Interviewer: The target is a bacterial cytotoxic translational repressor.

Target sequence: MKILIIERTDKFKIEYKKLPENIKKAFKIQFTKFIDHPYAEFHPSLRVKRIQGTTNVFEMTITMGIRMTWQYIEDGILLRNIGKHDKALNNP

Starting minibinder: MTRREFFREILRRNFTPERAERGLAFLEENGLVEAIPPTDAGRALAVFLGREANEEAEERAAQ

Computed backbone of the complex, before any changes:
Amino acid sequence: MKILIIERTDKFKIEYKKLPENIKKAFKIQFTKFIDHPYAEFHPSLRVKRIQGTTNVFEMTITMGIRMTWQYIEDGILLRNIGKHDKALNNP
Amino acid sequence: MTRREFFREILRRNFTPERAERGLAFLEENGLVEAIPPTDAGRALAVFLGREANEEAEERAAQ
């Protein structure tokens, strides 16, 4: 599977806009590491895991307190949520 | 072709000249021209980040 597009949910868009600039910078750093190996053998700092109770939703670490979730779609990925750890897990 | 030229061409194919240059400046300011791999996934990331940078700039201008 190739990643040709990166889509965002409306929820992700709203959440991302509210993030402080230092967190947006951290997102860009972590997401670049993800893009190096977007299917397997993920960079260890990302701490990738599948969200319990889902078959296709994954999370990565942006900072110690901030997580991002995504799912794979036919021609890329869909970014679902970004925010505090509790919130991302409760609404994957 | 340099990495800068590579990403500039990607952005120019996806955006107007003005938006493409803003997207490229954003990538440069954040060291992302060097960090993003020149793969299909890297192209998708560059377009995504270019769109984000332009949306933020346009929203600020509209305030």

Designer: Every structure and change in binding here is a prediction, not a measurement.

Interviewer: Will Ala35Ser with Glu55Tyr let the binder engage the target more strongly?

Designer: No, less strongly, by prediction. In the binder's third helix, Glu55 forms a salt bridge with target Arg8, which neutral tyrosine cannot replace. Loop residue Ala35 only grazes target Thr32. The variant has no reliable pose, so blaming the lost charge is an inference. The starting design remains the reference, our best so far.

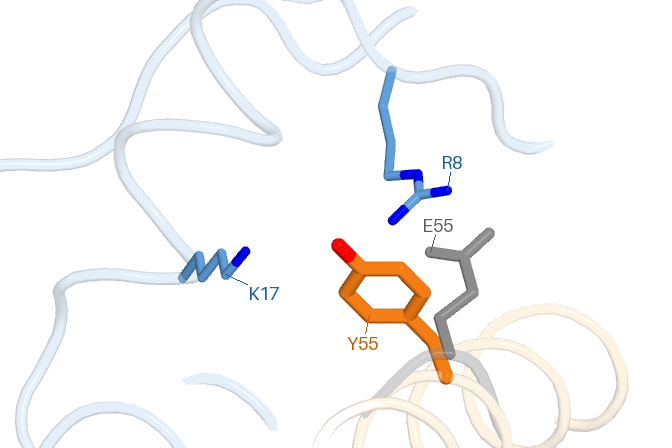
Glu55Tyr, with the old side chain in gray, the new in orange, and target Arg8 and Lys17 in blue. In every panel, a dashed line is a polar contact in that particular model; the text counts only contacts that most of the models share.

Interviewer: Would Val33Ile with Glu52Gln hurt the binder's grip?

Designer: No, it should improve predicted binding, and this becomes the reference. Binder position 52, in the third helix, trades a salt bridge with target Arg8 for light contact with Arg8 and Tyr16, while binder Phe48 gains packing against target Phe31. Loop position 33 has no lasting contact either way. Better aromatic packing may outweigh the lost bridge, but neither edit can be credited alone.

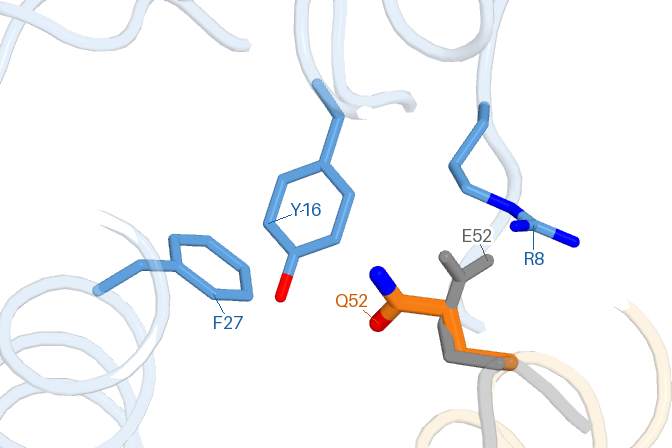
Glu52Gln with target Arg8, Tyr16 and Phe27.

Interviewer: Does Pro38Arg tend to improve or spoil binding?

Designer: It spoils modelled binding badly here. This binder loop proline has no stable contact with the target, and the variant cannot be placed with confidence, so the contacts don't explain the loss.

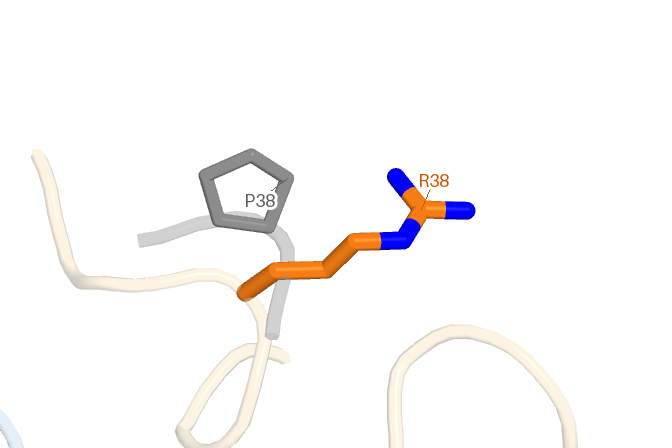
Pro38Arg overlaid on the reference pose, with no target residue close enough to draw.

Interviewer: Will Arg43Pro, Glu55Lys and Glu56Lys together strengthen binding?

Designer: No, it is predicted to be far weaker, with no dependable pose. All three sit in the binder's third helix. Arg43 makes no regular target contact, but proline could break the helix. Glu55 pairs with target Arg8, and Glu56 brushes target Tyr16 and Lys24, so lysines could meet repulsion from those positive charges.

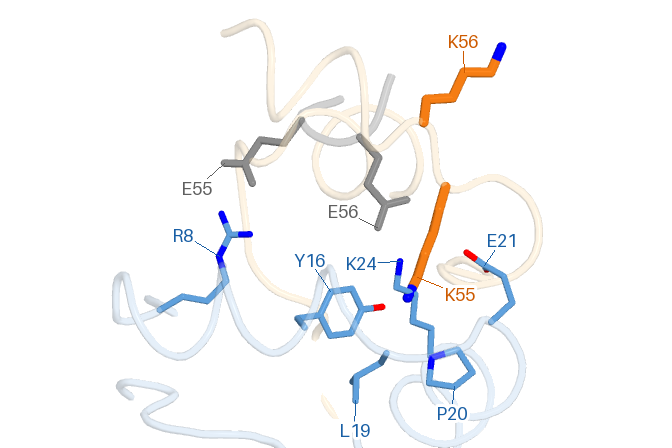
Glu55Lys and Glu56Lys overlaid on the reference pose, with target residues including Arg8, Tyr16 and Lys24.

Interviewer: Would Leu32His, Ala35Ser and Asp40Lys loosen the binder's hold?

Designer: Yes, computed binding weakens sharply. Binder loop residues Leu32 and Ala35 lightly touch target Thr32, and Asp40, early in the third helix, rests against target Leu4. A lysine there might repel nearby target Lys2, but with three edits and an uncertain pose, the cause stays open.

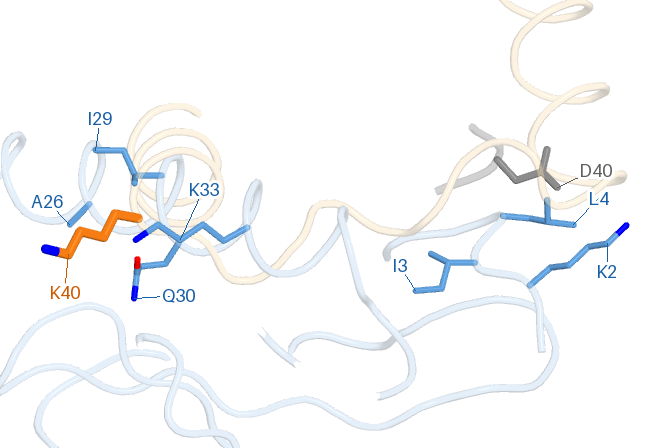
Asp40Lys overlaid on the reference pose, with target residues including Lys2, Ile3 and Leu4.

Interviewer: Do Asp40Val, Glu55Met and Glu59Trp help or harm binding?

Designer: They do great harm in the prediction, leaving no trustworthy pose. Three acidic side chains on the binder's third helix turn hydrophobic. Asp40 lies against target Leu4, while Glu55 and Glu59 form salt bridges with target Arg8 and Lys17, respectively. Removing those charge pairs plausibly contributes.

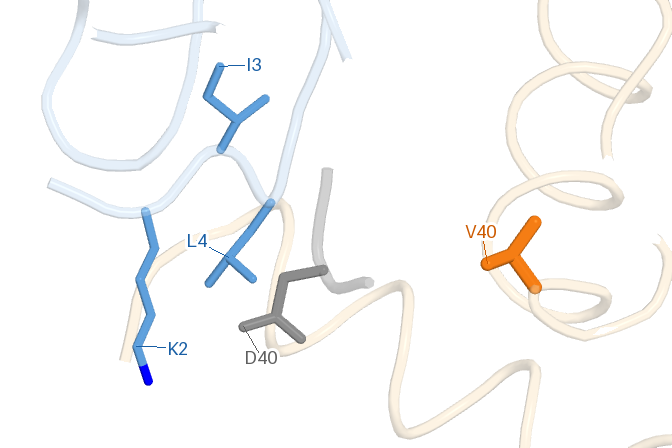
Asp40Val overlaid on the reference pose, with target Lys2, Ile3 and Leu4.

Interviewer: Will Arg12Glu, Pro38Arg and Asp40Glu make the binder hold more tightly?

Designer: Yes, more tightly by prediction, and all three enter the reference. Binder position 40 keeps its negative charge and its packing against target Leu4, now with a longer side chain. Positions 12, in the first helix, and 38 have no persistent target contact before or after, so the contacts leave the gain unexplained. Pro38Arg, so damaging alone, is evidently tolerated in this company.

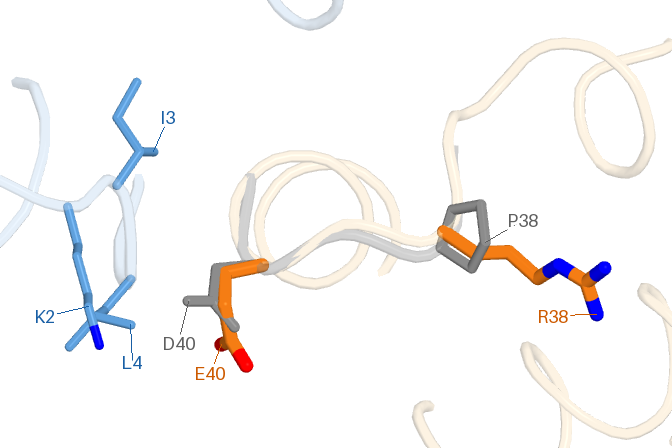
Asp40Glu and Pro38Arg with target Lys2, Ile3 and Leu4.

Interviewer: Would Ala41Pro hurt the grip?

Designer: Yes, it is expected to weaken binding greatly. Binder Ala41, in the third helix, nestles against target Ile3 and Ile35, and the variant finds no convincing pose. Proline lacks the backbone hydrogen that helices use for bonding, and its ring may distort this close fit.

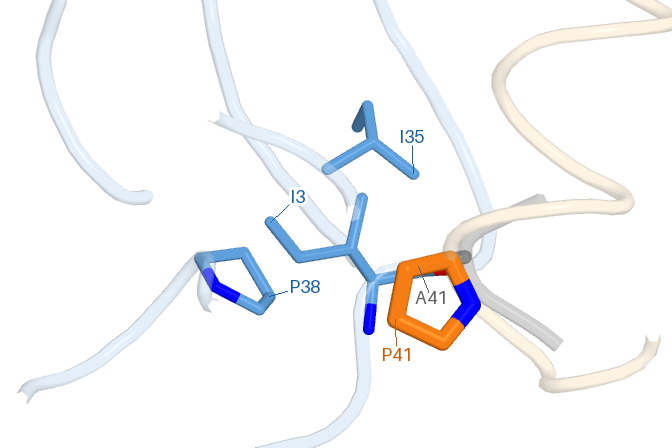
Ala41Pro with target Ile3, Ile35 and Pro38.

Interviewer: Does Gly42Val with Glu59Tyr tend to improve binding or spoil it?

Designer: It spoils predicted binding severely, and the pose becomes uncertain. On the binder's third helix, Gly42 just reaches target Ile35, and Glu59 both packs and pairs its charge with target Lys17. Valine may crowd the first site, while tyrosine removes the charge at the second. This trial cannot separate the two.

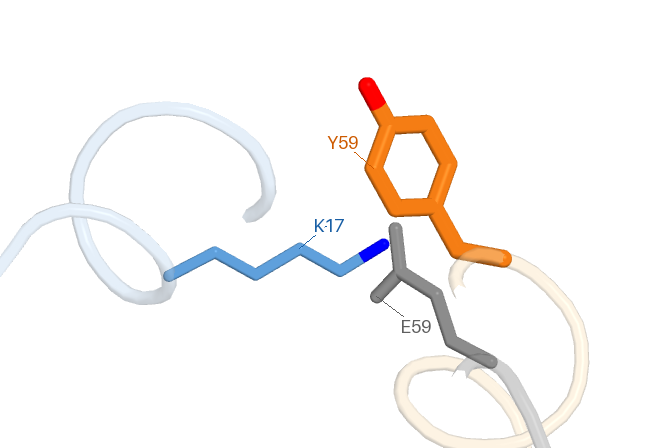
Glu59Tyr with target Lys17.

Interviewer: Will Ala41Met let the binder engage more strongly?

Designer: No, far less strongly, as modelled. Methionine is hydrophobic, like target Ile3 and Ile35, but much longer than the binder alanine that fits against them, and no clear pose emerges. Together with the proline result, this suggests a site that needs a small side chain on an undisturbed backbone.

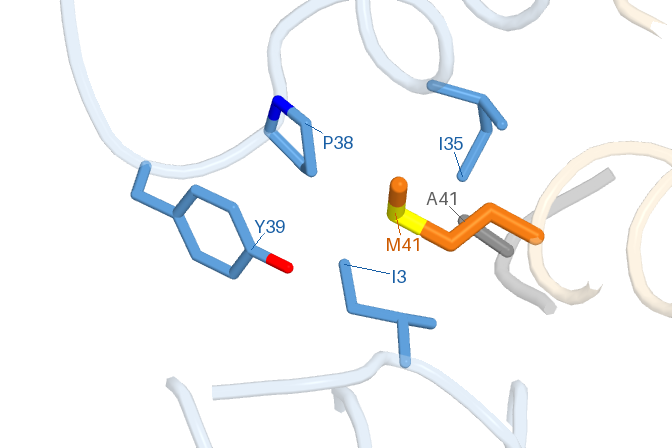
Ala41Met with target Ile3, Ile35, Pro38 and Tyr39.

Interviewer: Would Asn54Leu weaken the binder's hold?

Designer: No, it improves computed binding and joins the reference. Neither side chain at this third-helix position makes a consistent target contact, so the interface offers no direct explanation. Leucine favors helices more than asparagine does, and might steady the helix that carries most of the binding residues.

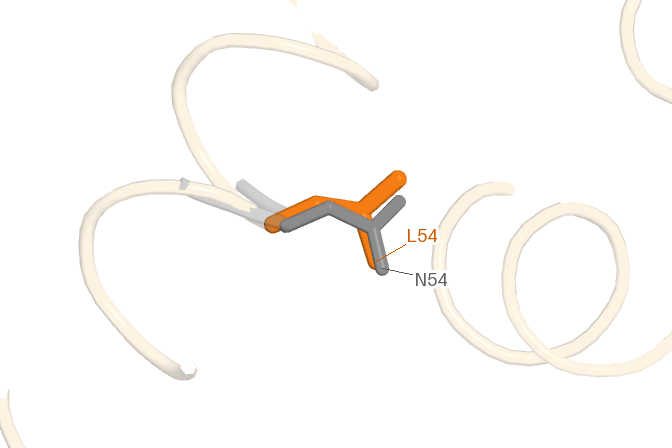
Asn54Leu, with no target residue close enough to draw.

Interviewer: Is Glu9Arg with Glu28Asp likely to help or harm?

Designer: It seems to do neither: predicted binding is about the same, and the reference stays. Binder position 9 reverses its charge in the first helix, and position 28 shortens in the second. Neither engages the target steadily, before or after.

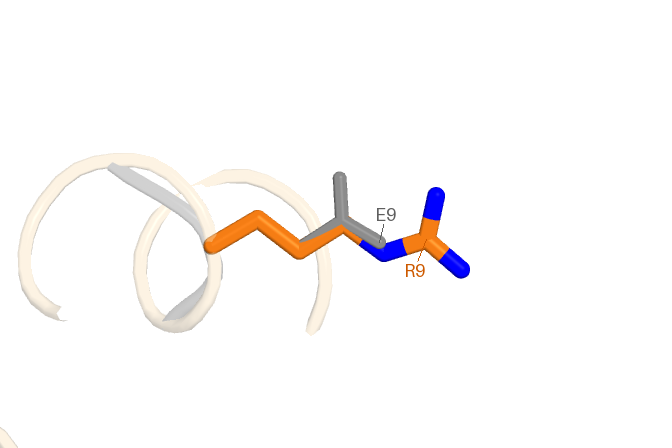
Glu9Arg, with no target residue near enough to show.

Interviewer: Will Glu9Arg and Glu28Asp, joined by Arg60Glu, give stronger binding?

Designer: No, the prediction is far weaker. Since the first two edits are neutral together, the drop points to Arg60Glu, at least in this combination. None of these binder positions has a stable target contact in either design. Position 60 lies at the already acidic end of the third helix, so another negative charge might repel its neighbors or target Glu21.

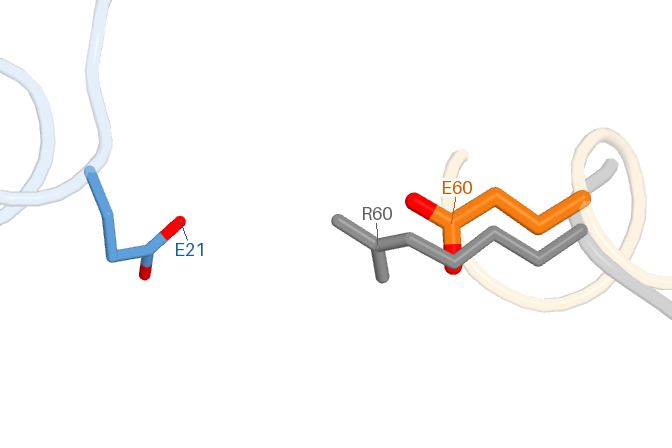
Arg60Glu with target Glu21.

Interviewer: Would Phe48Tyr with Gln52Glu hurt the binder's grip?

Designer: Yes, modelled binding falls a long way. Binder Phe48, midway along the third helix, sits among target Ile6, Arg8, Phe27, Phe31 and Leu79, and tyrosine loses the Phe31 contact. In the current reference, binder Gln52 hydrogen-bonds to target Tyr16, whereas glutamate only leans against it. A hydroxyl may be unwelcome in that largely hydrophobic pocket, but the missing hydrogen bond could matter too.

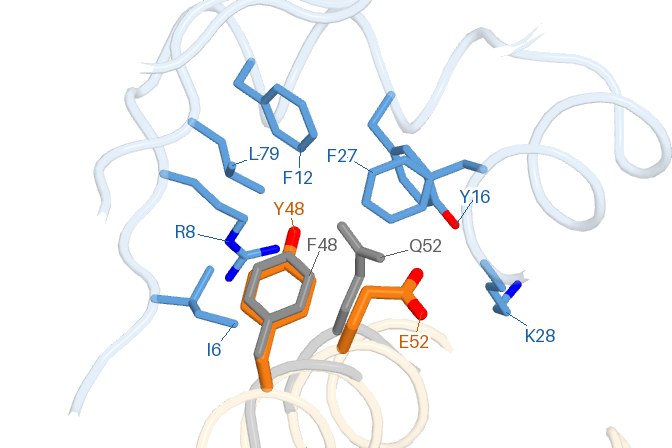
Phe48Tyr and Gln52Glu with target residues including Ile6, Arg8, Tyr16 and Phe27.

Interviewer: Do Ala35Phe, Glu40Asp and Phe48Tyr tend to improve or spoil binding?

Designer: They are predicted to spoil it badly, with no reliable pose. Binder Glu40 now forms a salt bridge with target Lys2 besides touching Leu4, and aspartate has less reach, although it makes that bridge in the starting design. Phenylalanine adds bulk where binder Ala35 skims target Thr32, and Tyr48 again brings a hydroxyl to the pocket. Any of these could contribute.

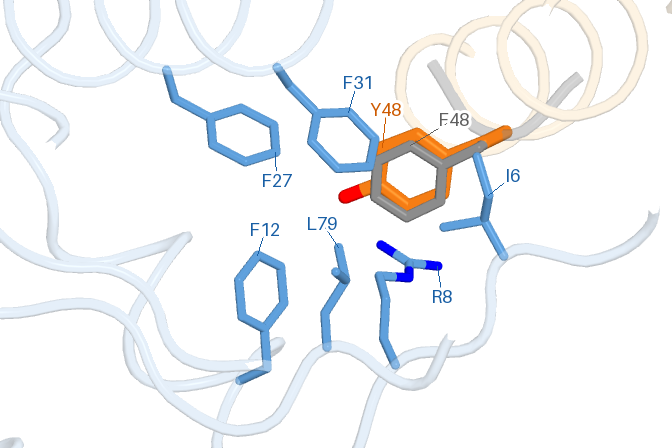
Phe48Tyr with target residues including Ile6, Phe27, Phe31 and Leu79.

Interviewer: Will Phe48Tyr, Gln52Asp and Arg60Glu tighten the interaction?

Designer: No, it is expected to be much weaker, and the binder cannot be placed reliably. The edits alter its pocket-filling ring, replace the glutamine bonded to target Tyr16 with a shorter acid, and reverse the charge of Arg60, which has no regular target contact. Every variant with Tyr48 fares poorly, though none tests it alone.

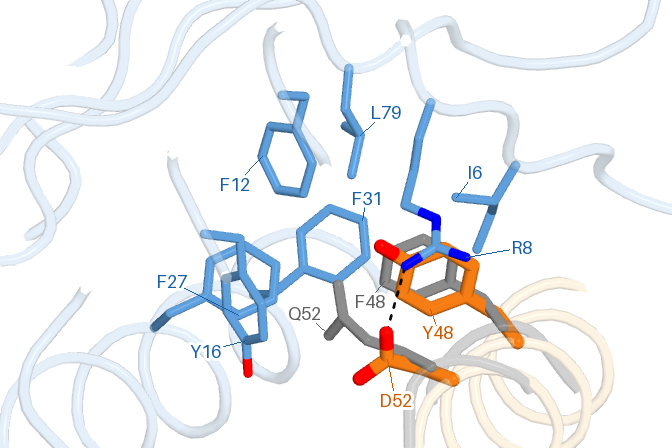
Phe48Tyr and Gln52Asp with target residues including Arg8, Tyr16, Phe27 and Phe31.

Interviewer: Would Glu9Arg by itself hurt the grip?

Designer: Yes, it weakens predicted binding. Neither residue at binder position 9 holds a target contact, so the contacts give no reason. The earlier neutral pairing suggests that Glu28Asp offsets this cost.

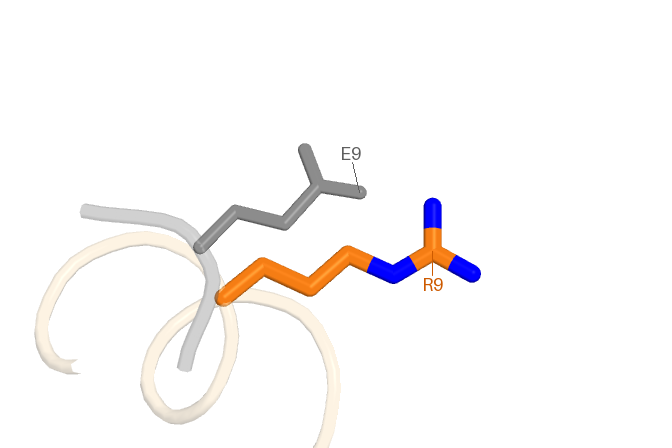
Glu9Arg, with no target residue within drawing range.

Interviewer: Does Glu9Arg with Arg19Lys improve binding or spoil it?

Designer: It tends to spoil it, as computed. Arg19Lys keeps a positive charge in the binder's second helix, and neither position has lasting contact with the target before or after. Glu9Arg alone also loses ground, so nothing here singles out the lysine.

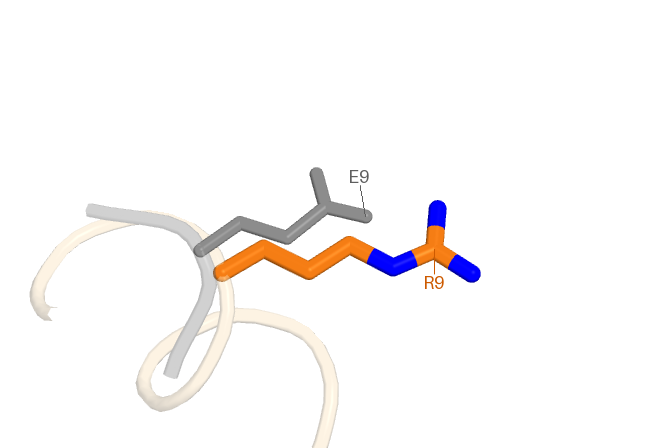
Glu9Arg, with no target residue close enough to appear.

Interviewer: Which design is best overall?

Designer: The reference carrying Arg12Glu, Val33Ile, Pro38Arg, Asp40Glu, Glu52Gln and Asn54Leu. Its predicted binding is far better than the starting design's, and its interface is modelled with confidence.

Final sequence: MTRREFFREILERNFTPERAERGLAFLEENGLIEAIPRTEAGRALAVFLGRQALEEAEERAAQ

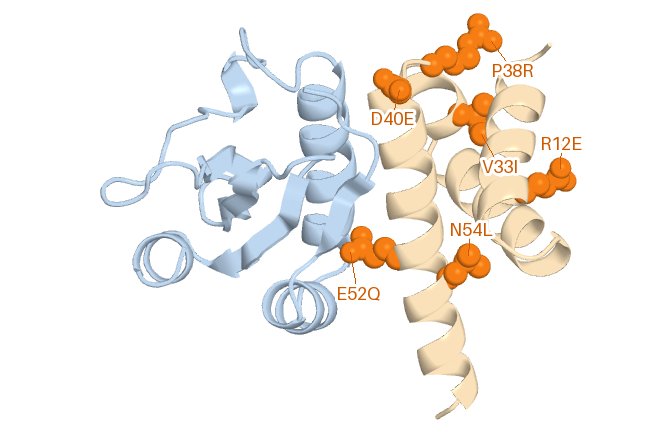
The whole final complex, with the target pale blue, the binder pale orange, and side chains that differ from the start as orange spheres.

Interviewer: What does this target want from a binder?

Designer: The predictions favor an intact helix with a hydrophobic center. Binder Phe48 fills the pocket around target Ile6, Phe27, Phe31 and Leu79, while Leu45 covers target Ile6, Phe31, Thr32 and Ile35. Small side chains fit alongside: Ala41 against target Ile3 and Ile35, and Ala44 against target Ile3, Leu4 and Ile6. Outside that helix, binder Phe26 meets target Lys28 and Pro37 meets target Ile35. Positions 26, 37, 44 and 45 are never edited, so their case rests on contacts alone.

Around that center, the predictions favor glutamine at binder position 52, hydrogen-bonded to target Tyr16, and glutamates at 40, 55, 56 and 59, paired respectively with target Lys2, Arg8, Lys24 and Lys17. Leucine is preferred to asparagine at 54, despite making no steady contact.

They argue against proline or bulk at binder position 41 and, less directly because the edits come in groups, against tyrosine at 48 or removing the paired negative charges. Positions off the interface also need care: Glu9Arg, Pro38Arg and Arg60Glu can each cost predicted binding, and for the first two the outcome depends on the edits that accompany them.